# Side-chain choices in a minibinder against a phage DUF1353 protein

The target, a DUF1353 domain-containing protein from unclassified Caudoviricetes: MEEFSFTDIPLDYVITEDKFRFREDYPTPEVTVPKGLVTDGASVPRWLQGLYPAYYKYFPAAAVHDYMYGSGLYERKECDNLFRDNMRYRLKLSWRYWLVMWVFVRLCGSSHFTKRKAEGNVIQKR

The starting 69-residue minibinder: MFLDVEEDPEGDVFNITLKENAEDLEEQYEKLKKALARIEEKRKHKHHKMHKLVRFVRFFLKDVKKKLQ

Folding the sequences together gives this model.
């Protein structure tokens, strides 16, 4: 996996929509998350976020994952494995985070993937 | 990882930056406390729920508080 550090991730929180949005293009080695991408980084249900309360620790990987799901350009397994590897090797999270989250998306993410692929990504222009 | 939160001058968004390199932990703690207070004030006066932002800031605040102890 190519060396990369998730630093200076530029977001806006849109008050009226209760959602996060990228303030500028955010390039990573595998994808560029476009300016205006609306995401809540919620590839994981809230009850699981409650058990693993360091939501901010995996948010960058979740945002990339959500973008890839909605792009329609990648297989679900490819997206999910990158999610794991971003959490494991780039964010350097403990196995409790990357393994649990990866298992969840592999077992339970099919309906979310289908929904996100059908919806497409929401890109807000400001 | 650290969180920088600033209200946009127009008051319609909060500008958020997730930073790898830390400012002083006490300074970050105070900044997060101020940010949460401003968020709660907006919730009270504008009927905006802001659930995701409150949760996000509270997670960082809790994490920084533990590191200070």
């Amino acid at each position: 996996m190519e060396e990369f550090s998730f630093t200076d991730i530029p977001l806006d929180y849109v008050i009226t929509e209760d959602k996060f949005r990228f303030r500028e293009d955010y390039p990573t080695p595998e994808v560029t998350v476009p300016k205006g991408l609306v995401t809540d980084g919620a590839s994981v249900p809230r009850w699981l976020q409650g058990l693993y309360p360091a939501y901010y620790k995996y948010f960058p990987a979740a945002a990339v994952h959500d973008y890839m799901y909605g792009s329609g350009l990648y297989e679900r397994k490819e997206c999910d494995n990158l999610f794991r590897d971003n959490m494991r090797y780039r964010l350097k999270l403990s196995w409790r985070y990357w393994l649990v989250m990866w298992v969840f998306v592999r077992l339970c993410g099919s309906s979310h993937f289908t929904k996100r692929k059908a919806e497409g990504n929401v890109i807000q222009k400001r | 990882m650290f969180l920088d939160v600033e209200e946009d001058p127009e008051g319609d968004v909060f500008n958020i930056t997730l930073k790898e390199n830390a400012e002083d932990l006490e300074e970050q703690y105070e900044k997060l406390k101020k940010a949460l207070a401003r968020i709660e004030e907006k919730r009270k006066h504008k009927h905006h729920k802001m659930h995701k932002l409150v949760r996000f800031v509270r997670f960082f605040l809790k994490d920084v508080k533990k590191k200070l102890q």

The binder's second strand pairs with the target backbone between D8 and I15, while its second helix lies against target F20, Y55 and Y56. All structures and binding changes here come from computation, not measurement. Each mutant is compared with the baseline, the best design up to that point.

## 1. G11K + F60Y

This variant is predicted to bring no gain and no loss. Binder K11 sits near the like-charged target R126, and neighbouring binder D12 loses its salt bridge there. On the helix, Y60 only grazes target Y56, which F60 packs against. These contacts seem dispensable here.

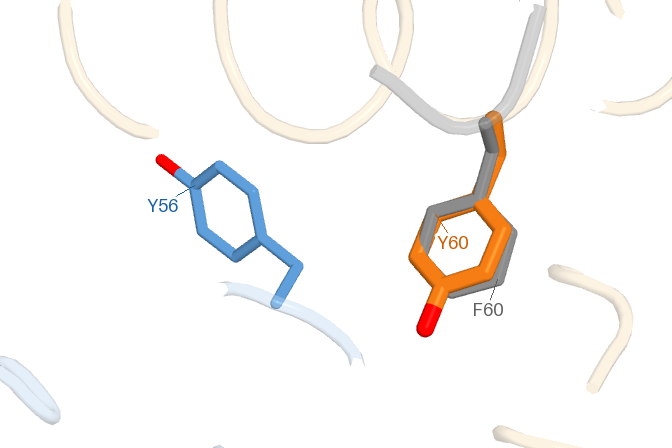
F60Y beside target Y56, with the old side chain gray, the new one orange and target residues blue. These views use one predicted model apiece and draw its polar contacts as dashes; the text counts only contacts that most of the models share.

## 2. L18I

With L18I, the binder plausibly binds about the same in the model. Both residues make backbone hydrogen bonds to target D8 and I9 and pack on target I9 and F59, so this strand position appears to accept either branching pattern.

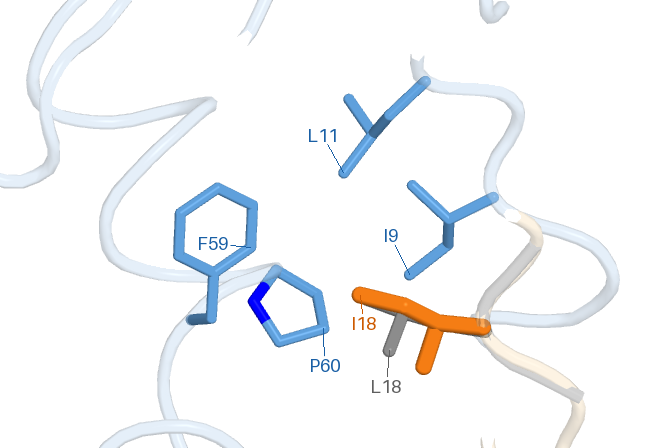
L18I with target I9, L11, F59 and P60.

## 3. D12Q + K52E

Carrying D12Q + K52E, the binder forms a predicted interaction that matches the baseline's. Loop residue Q12 keeps the backbone bond to target I15 but loses the R126 salt bridge. Helix residue E52 gives up target D18 and D40 and rests on Y55. New contacts from binder H47 and H48 to target D18 may compensate.

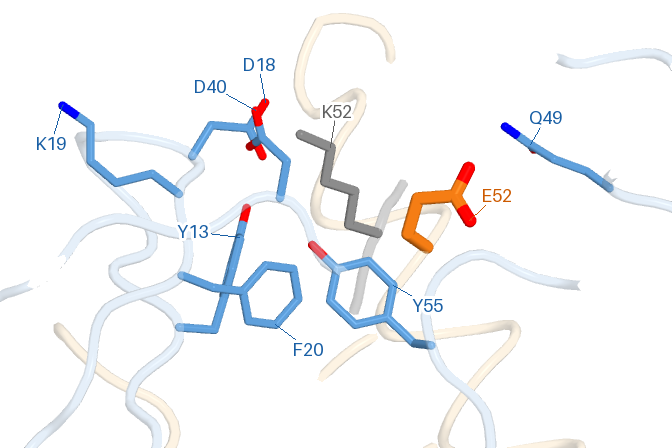
K52E with target D18, D40 and Y55.

## 4. R55M + F59Y

With these helix substitutions, the binder is expected to match the baseline. M55 removes a like-charge approach to target R46 but also a hydrogen bond to Q49, possibly an even trade. Binder Y59 remains aromatic and still packs on target P53 and Y56.

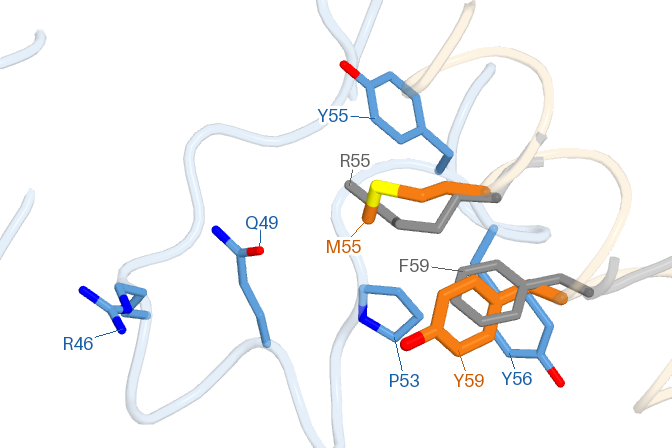
R55M + F59Y with target R46, Q49, P53, Y55 and Y56.

## 5. L18K + K19F

This variant is a drop, predicted to bind worse. Binder K18 loses the leucine's packing and its backbone bonds to target D8 and I9. Binder F19 reaches target I9 and P60, but that apparently cannot make up for the loosened strand pairing.

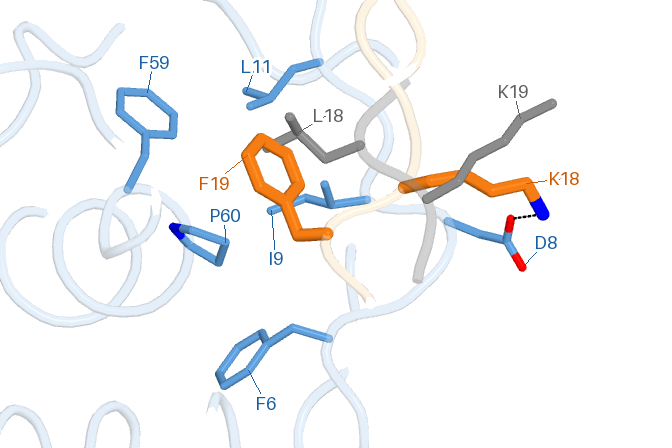
L18K + K19F with target D8, I9, F59 and P60.

## 6. V13Y + M50K

With this pair, modelled binding is weaker. Binder V13 fits against target D12, Y13 and V14, whereas the bulkier tyrosine packs only on D12. In the loop before the second helix, K50 abandons the methionine's hydrophobic contacts with target Y13 and I15. Either loss could be responsible.

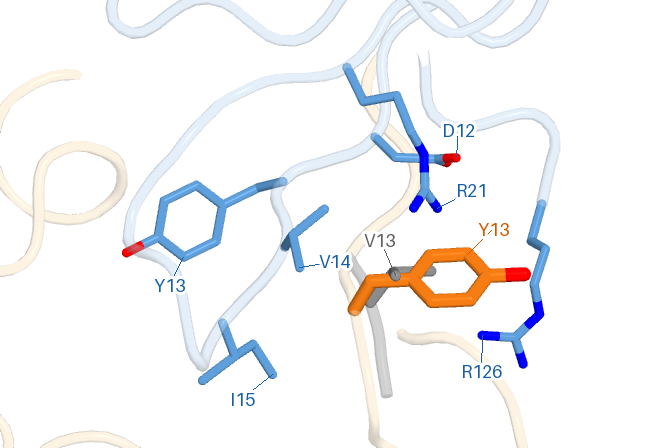
V13Y with target D12, Y13, V14 and I15.

## 7. L53R + F59L

Carrying L53R + F59L, the binder is predicted to interact far more weakly, and no reliable bound arrangement emerges. Binder L53 normally packs on target Y13, and binder F59 on target P53, Y55 and Y56. A charge in the first spot or a missing ring in the second could plausibly unseat the helix.

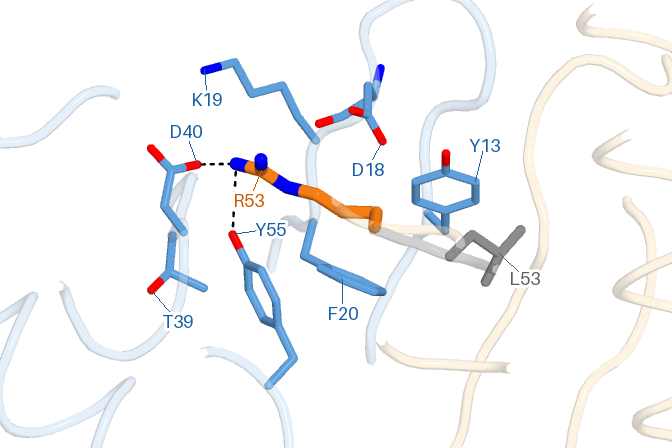
L53R with target Y13, D18 and F20.

## 8. M50V

With M50V alone, the binder is predicted to underperform the baseline. Valine keeps the contact with target Y13 but loses I15. Hydrophobicity is therefore probably not enough here: methionine's length lets it span both residues.

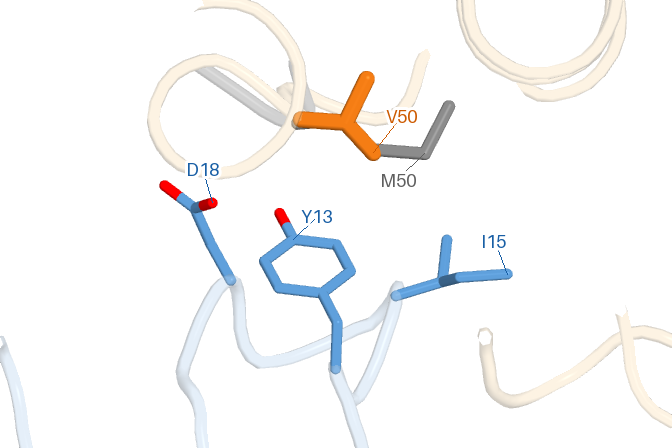
M50V with target Y13, I15 and D18.

## 9. F14Q + I16D

This variant is a large predicted drop, with no dependable placement on the target. In the baseline strand, F14 covers target Y13 and I15, and I16 covers L11, Y13 and F20. Polar replacements would likely be costly to bury there, especially a charged aspartate.

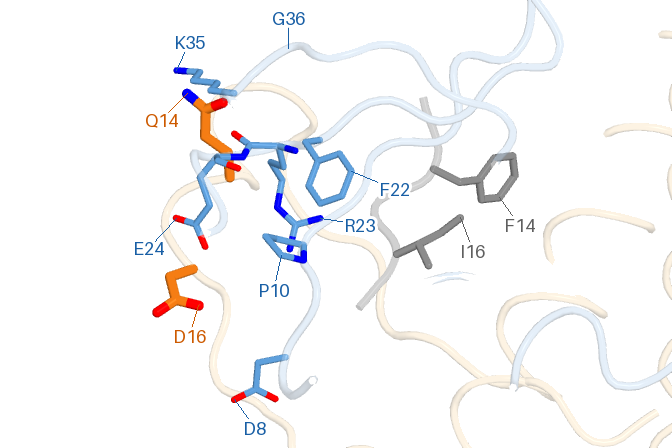
F14Q + I16D laid onto the baseline's pose, with target residues including P10, F22 and R23.

## 10. I16V + L53F

With I16V + L53F, the model has the binder binding better. The smaller V16 keeps its backbone bond to target L11 and its packing on L11 and F20, but leaves Y13 and R23. From the helix, F53 packs on target F20 as well as Y13. The smaller strand residue may make room for the ring, though neither substitution is tested alone. Both enter the baseline.

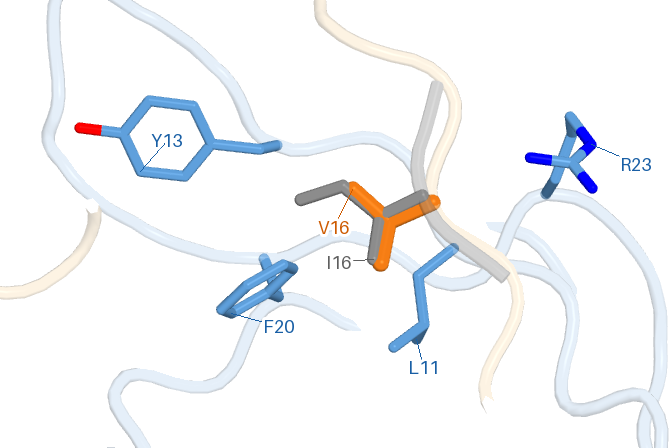
I16V with target L11, Y13, F20 and R23.

## 11. F14Y + H48M

Carrying F14Y + H48M, the binder has a computed interaction on par with the baseline's. Binder Y14 preserves the backbone bond to target Y13 and the packing on Y13 and I15, and loop residue M48 rests on target I15 as histidine does. The added hydroxyl seems harmless.

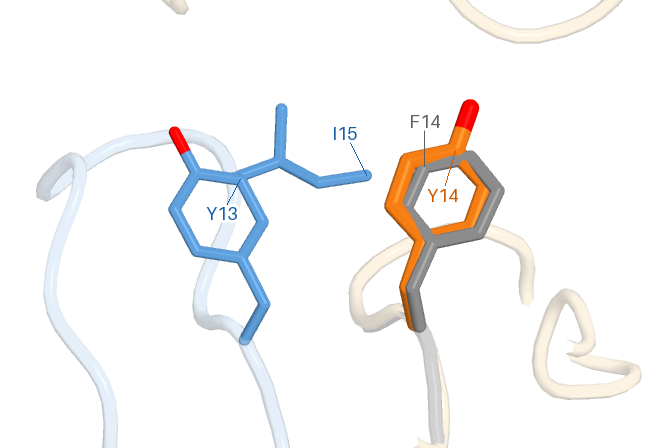
F14Y with target Y13 and I15.

## 12. F14I + V16I

With this pair, the binder is predicted to fall far below the baseline. Both isoleucines keep the strand's pairing and packing partners, so their own contacts do not explain the size of the drop. Nearby, binder V13 loses target Y13 and binder K42 loses target I15. Position 14 may need a ring, or I16 may crowd binder F53.

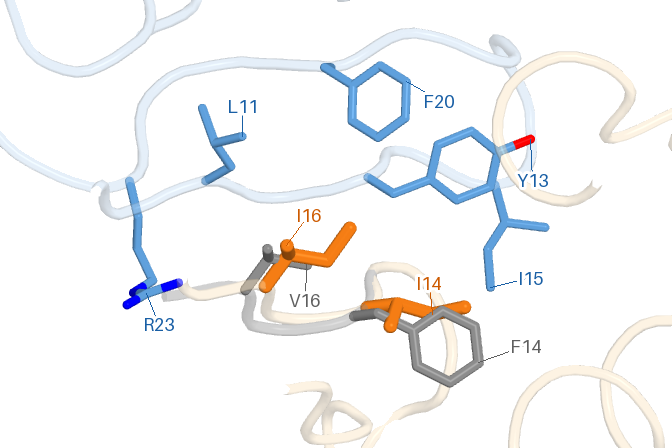
F14I + V16I with target L11, Y13, I15, F20 and R23.

## 13. D12N + F53L

This variant is a drop in predicted binding. Binder N12 gains a backbone bond to target I15, and L53 still packs on target Y13 and F20, but binder R55 loses its bonds to the backbone of target Q49 and G50. Leucine may fill the space beside binder V16 less well, although the lost charge at 12 could also contribute.

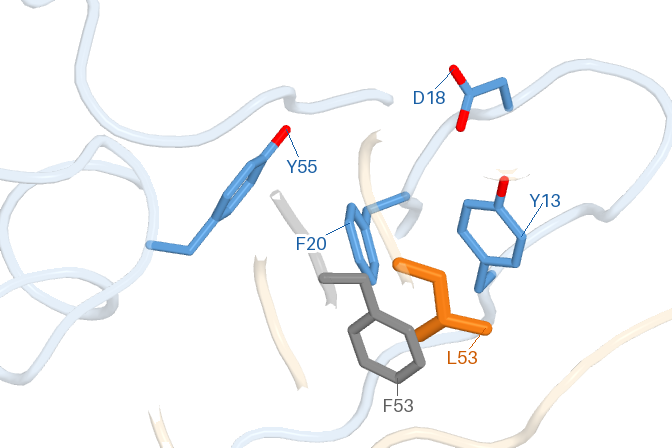
F53L with target Y13, D18, F20 and Y55.

## 14. D12F + L18D

With D12F + L18D, modelled binding is far worse and the binder finds no convincing position. Binder D12 only brushes the target in this baseline, while L18 packs on target I9, L11 and P60. A carboxylate in that hydrophobic patch is the likelier culprit, echoing the lysine in mutant 5, but neither is isolated.

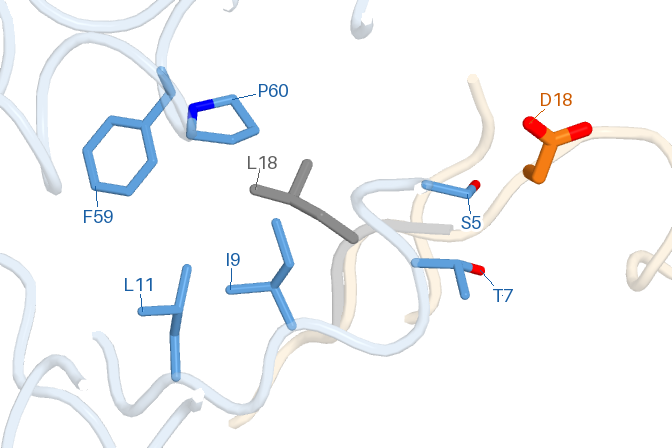
L18D laid onto the baseline's pose, with target I9, L11, F59 and P60.

## 15. K52R

Carrying K52R, the binder forms a stronger predicted interaction. In this baseline the lysine merely rests on target D18 and Y55. Arginine forms a salt bridge with D18, hydrogen bonds to its backbone and to Y55, and still packs on Y55. Its broad guanidinium group, which can donate in several directions, probably explains the gain. K52R joins the baseline.

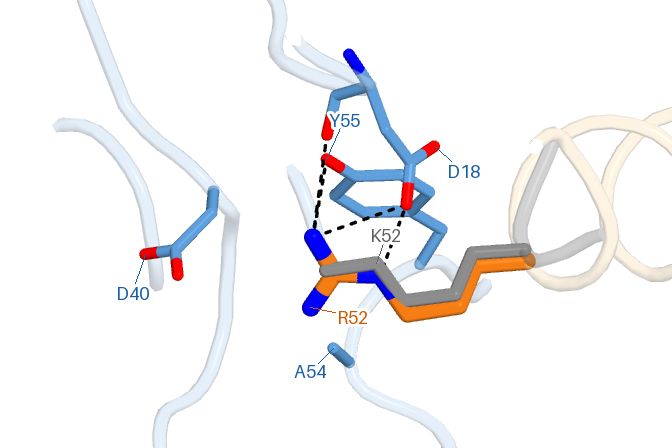
K52R with target D18, D40, A54 and Y55.

## 16. L18I + K46V

With L18I + K46V, the binder is predicted to outperform the baseline. Binder I18 keeps the strand pairing and packs on target I9 and L11 instead of I9 and P60. Loop residue V46 just skims target I15, where lysine has no steady contact. L18I alone is neutral in mutant 2, so the gain may reflect V46, the changed background or both; the contacts do not settle it. Both are carried forward.

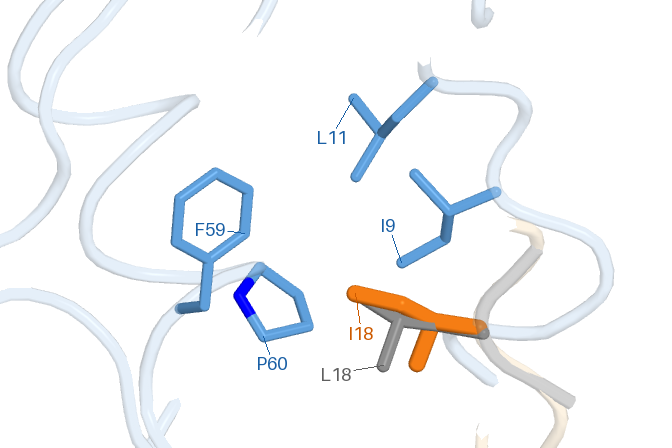
L18I with target I9, L11, F59 and P60.

## 17. D12I + R52E

This variant is a large drop in predicted binding. Binder E52 still packs on target Y55 but loses arginine's hydrogen bonds and D18 salt bridge. Binder I12 loses the backbone bond to target I15, and binder positions 10 and 12 both lose salt bridges to target R126. Glutamate at 52 is tolerated in mutant 3, so the cost may lie in giving up arginine's network, in the hydrophobic residue at 12, or in both.

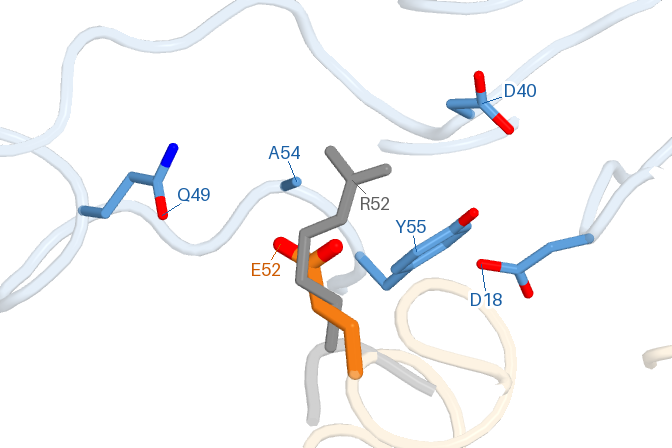
R52E with target D18, D40 and Y55.

## The resulting design

The best design is mutant 16, which carries I16V + L18I + K46V + K52R + L53F and is predicted to bind far better than the start: MFLDVEEDPEGDVFNVTIKENAEDLEEQYEKLKKALARIEEKRKHVHHKMHRFVRFVRFFLKDVKKKLQ

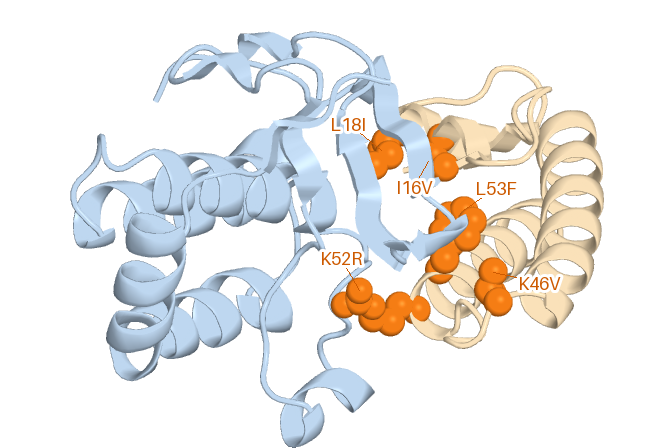
The final complex, with the target pale blue, the binder pale orange and side chains that differ from the start as orange spheres.

## What this target wants

The predictions favor a binder strand paired along target D8 to I15, with hydrophobic side chains at binder positions 14, 16 and 18. That means phenylalanine or tyrosine at 14 over target Y13 and I15, and isoleucine or leucine at 18 against target I9. Valine at 16 does best together with phenylalanine at 53, the pair covering target Y13 and F20.

Elsewhere, they favor methionine's reach at binder 50 and arginine at binder 52, linking target D18 and Y55. Binder F56 and an aromatic at 59 cover target Y56, though 56 is never varied. Acidic binder residues at 8, 10 and 12 meet target R126, but a neutral glutamine at 12 is tolerated in an earlier background.

Avoid shortening M50. The predictions also argue against charges at binder 16, 18, 50 or 53, non-aromatic residues at 14, and hydrophobic ones at 12, although those warnings all rest on paired substitutions.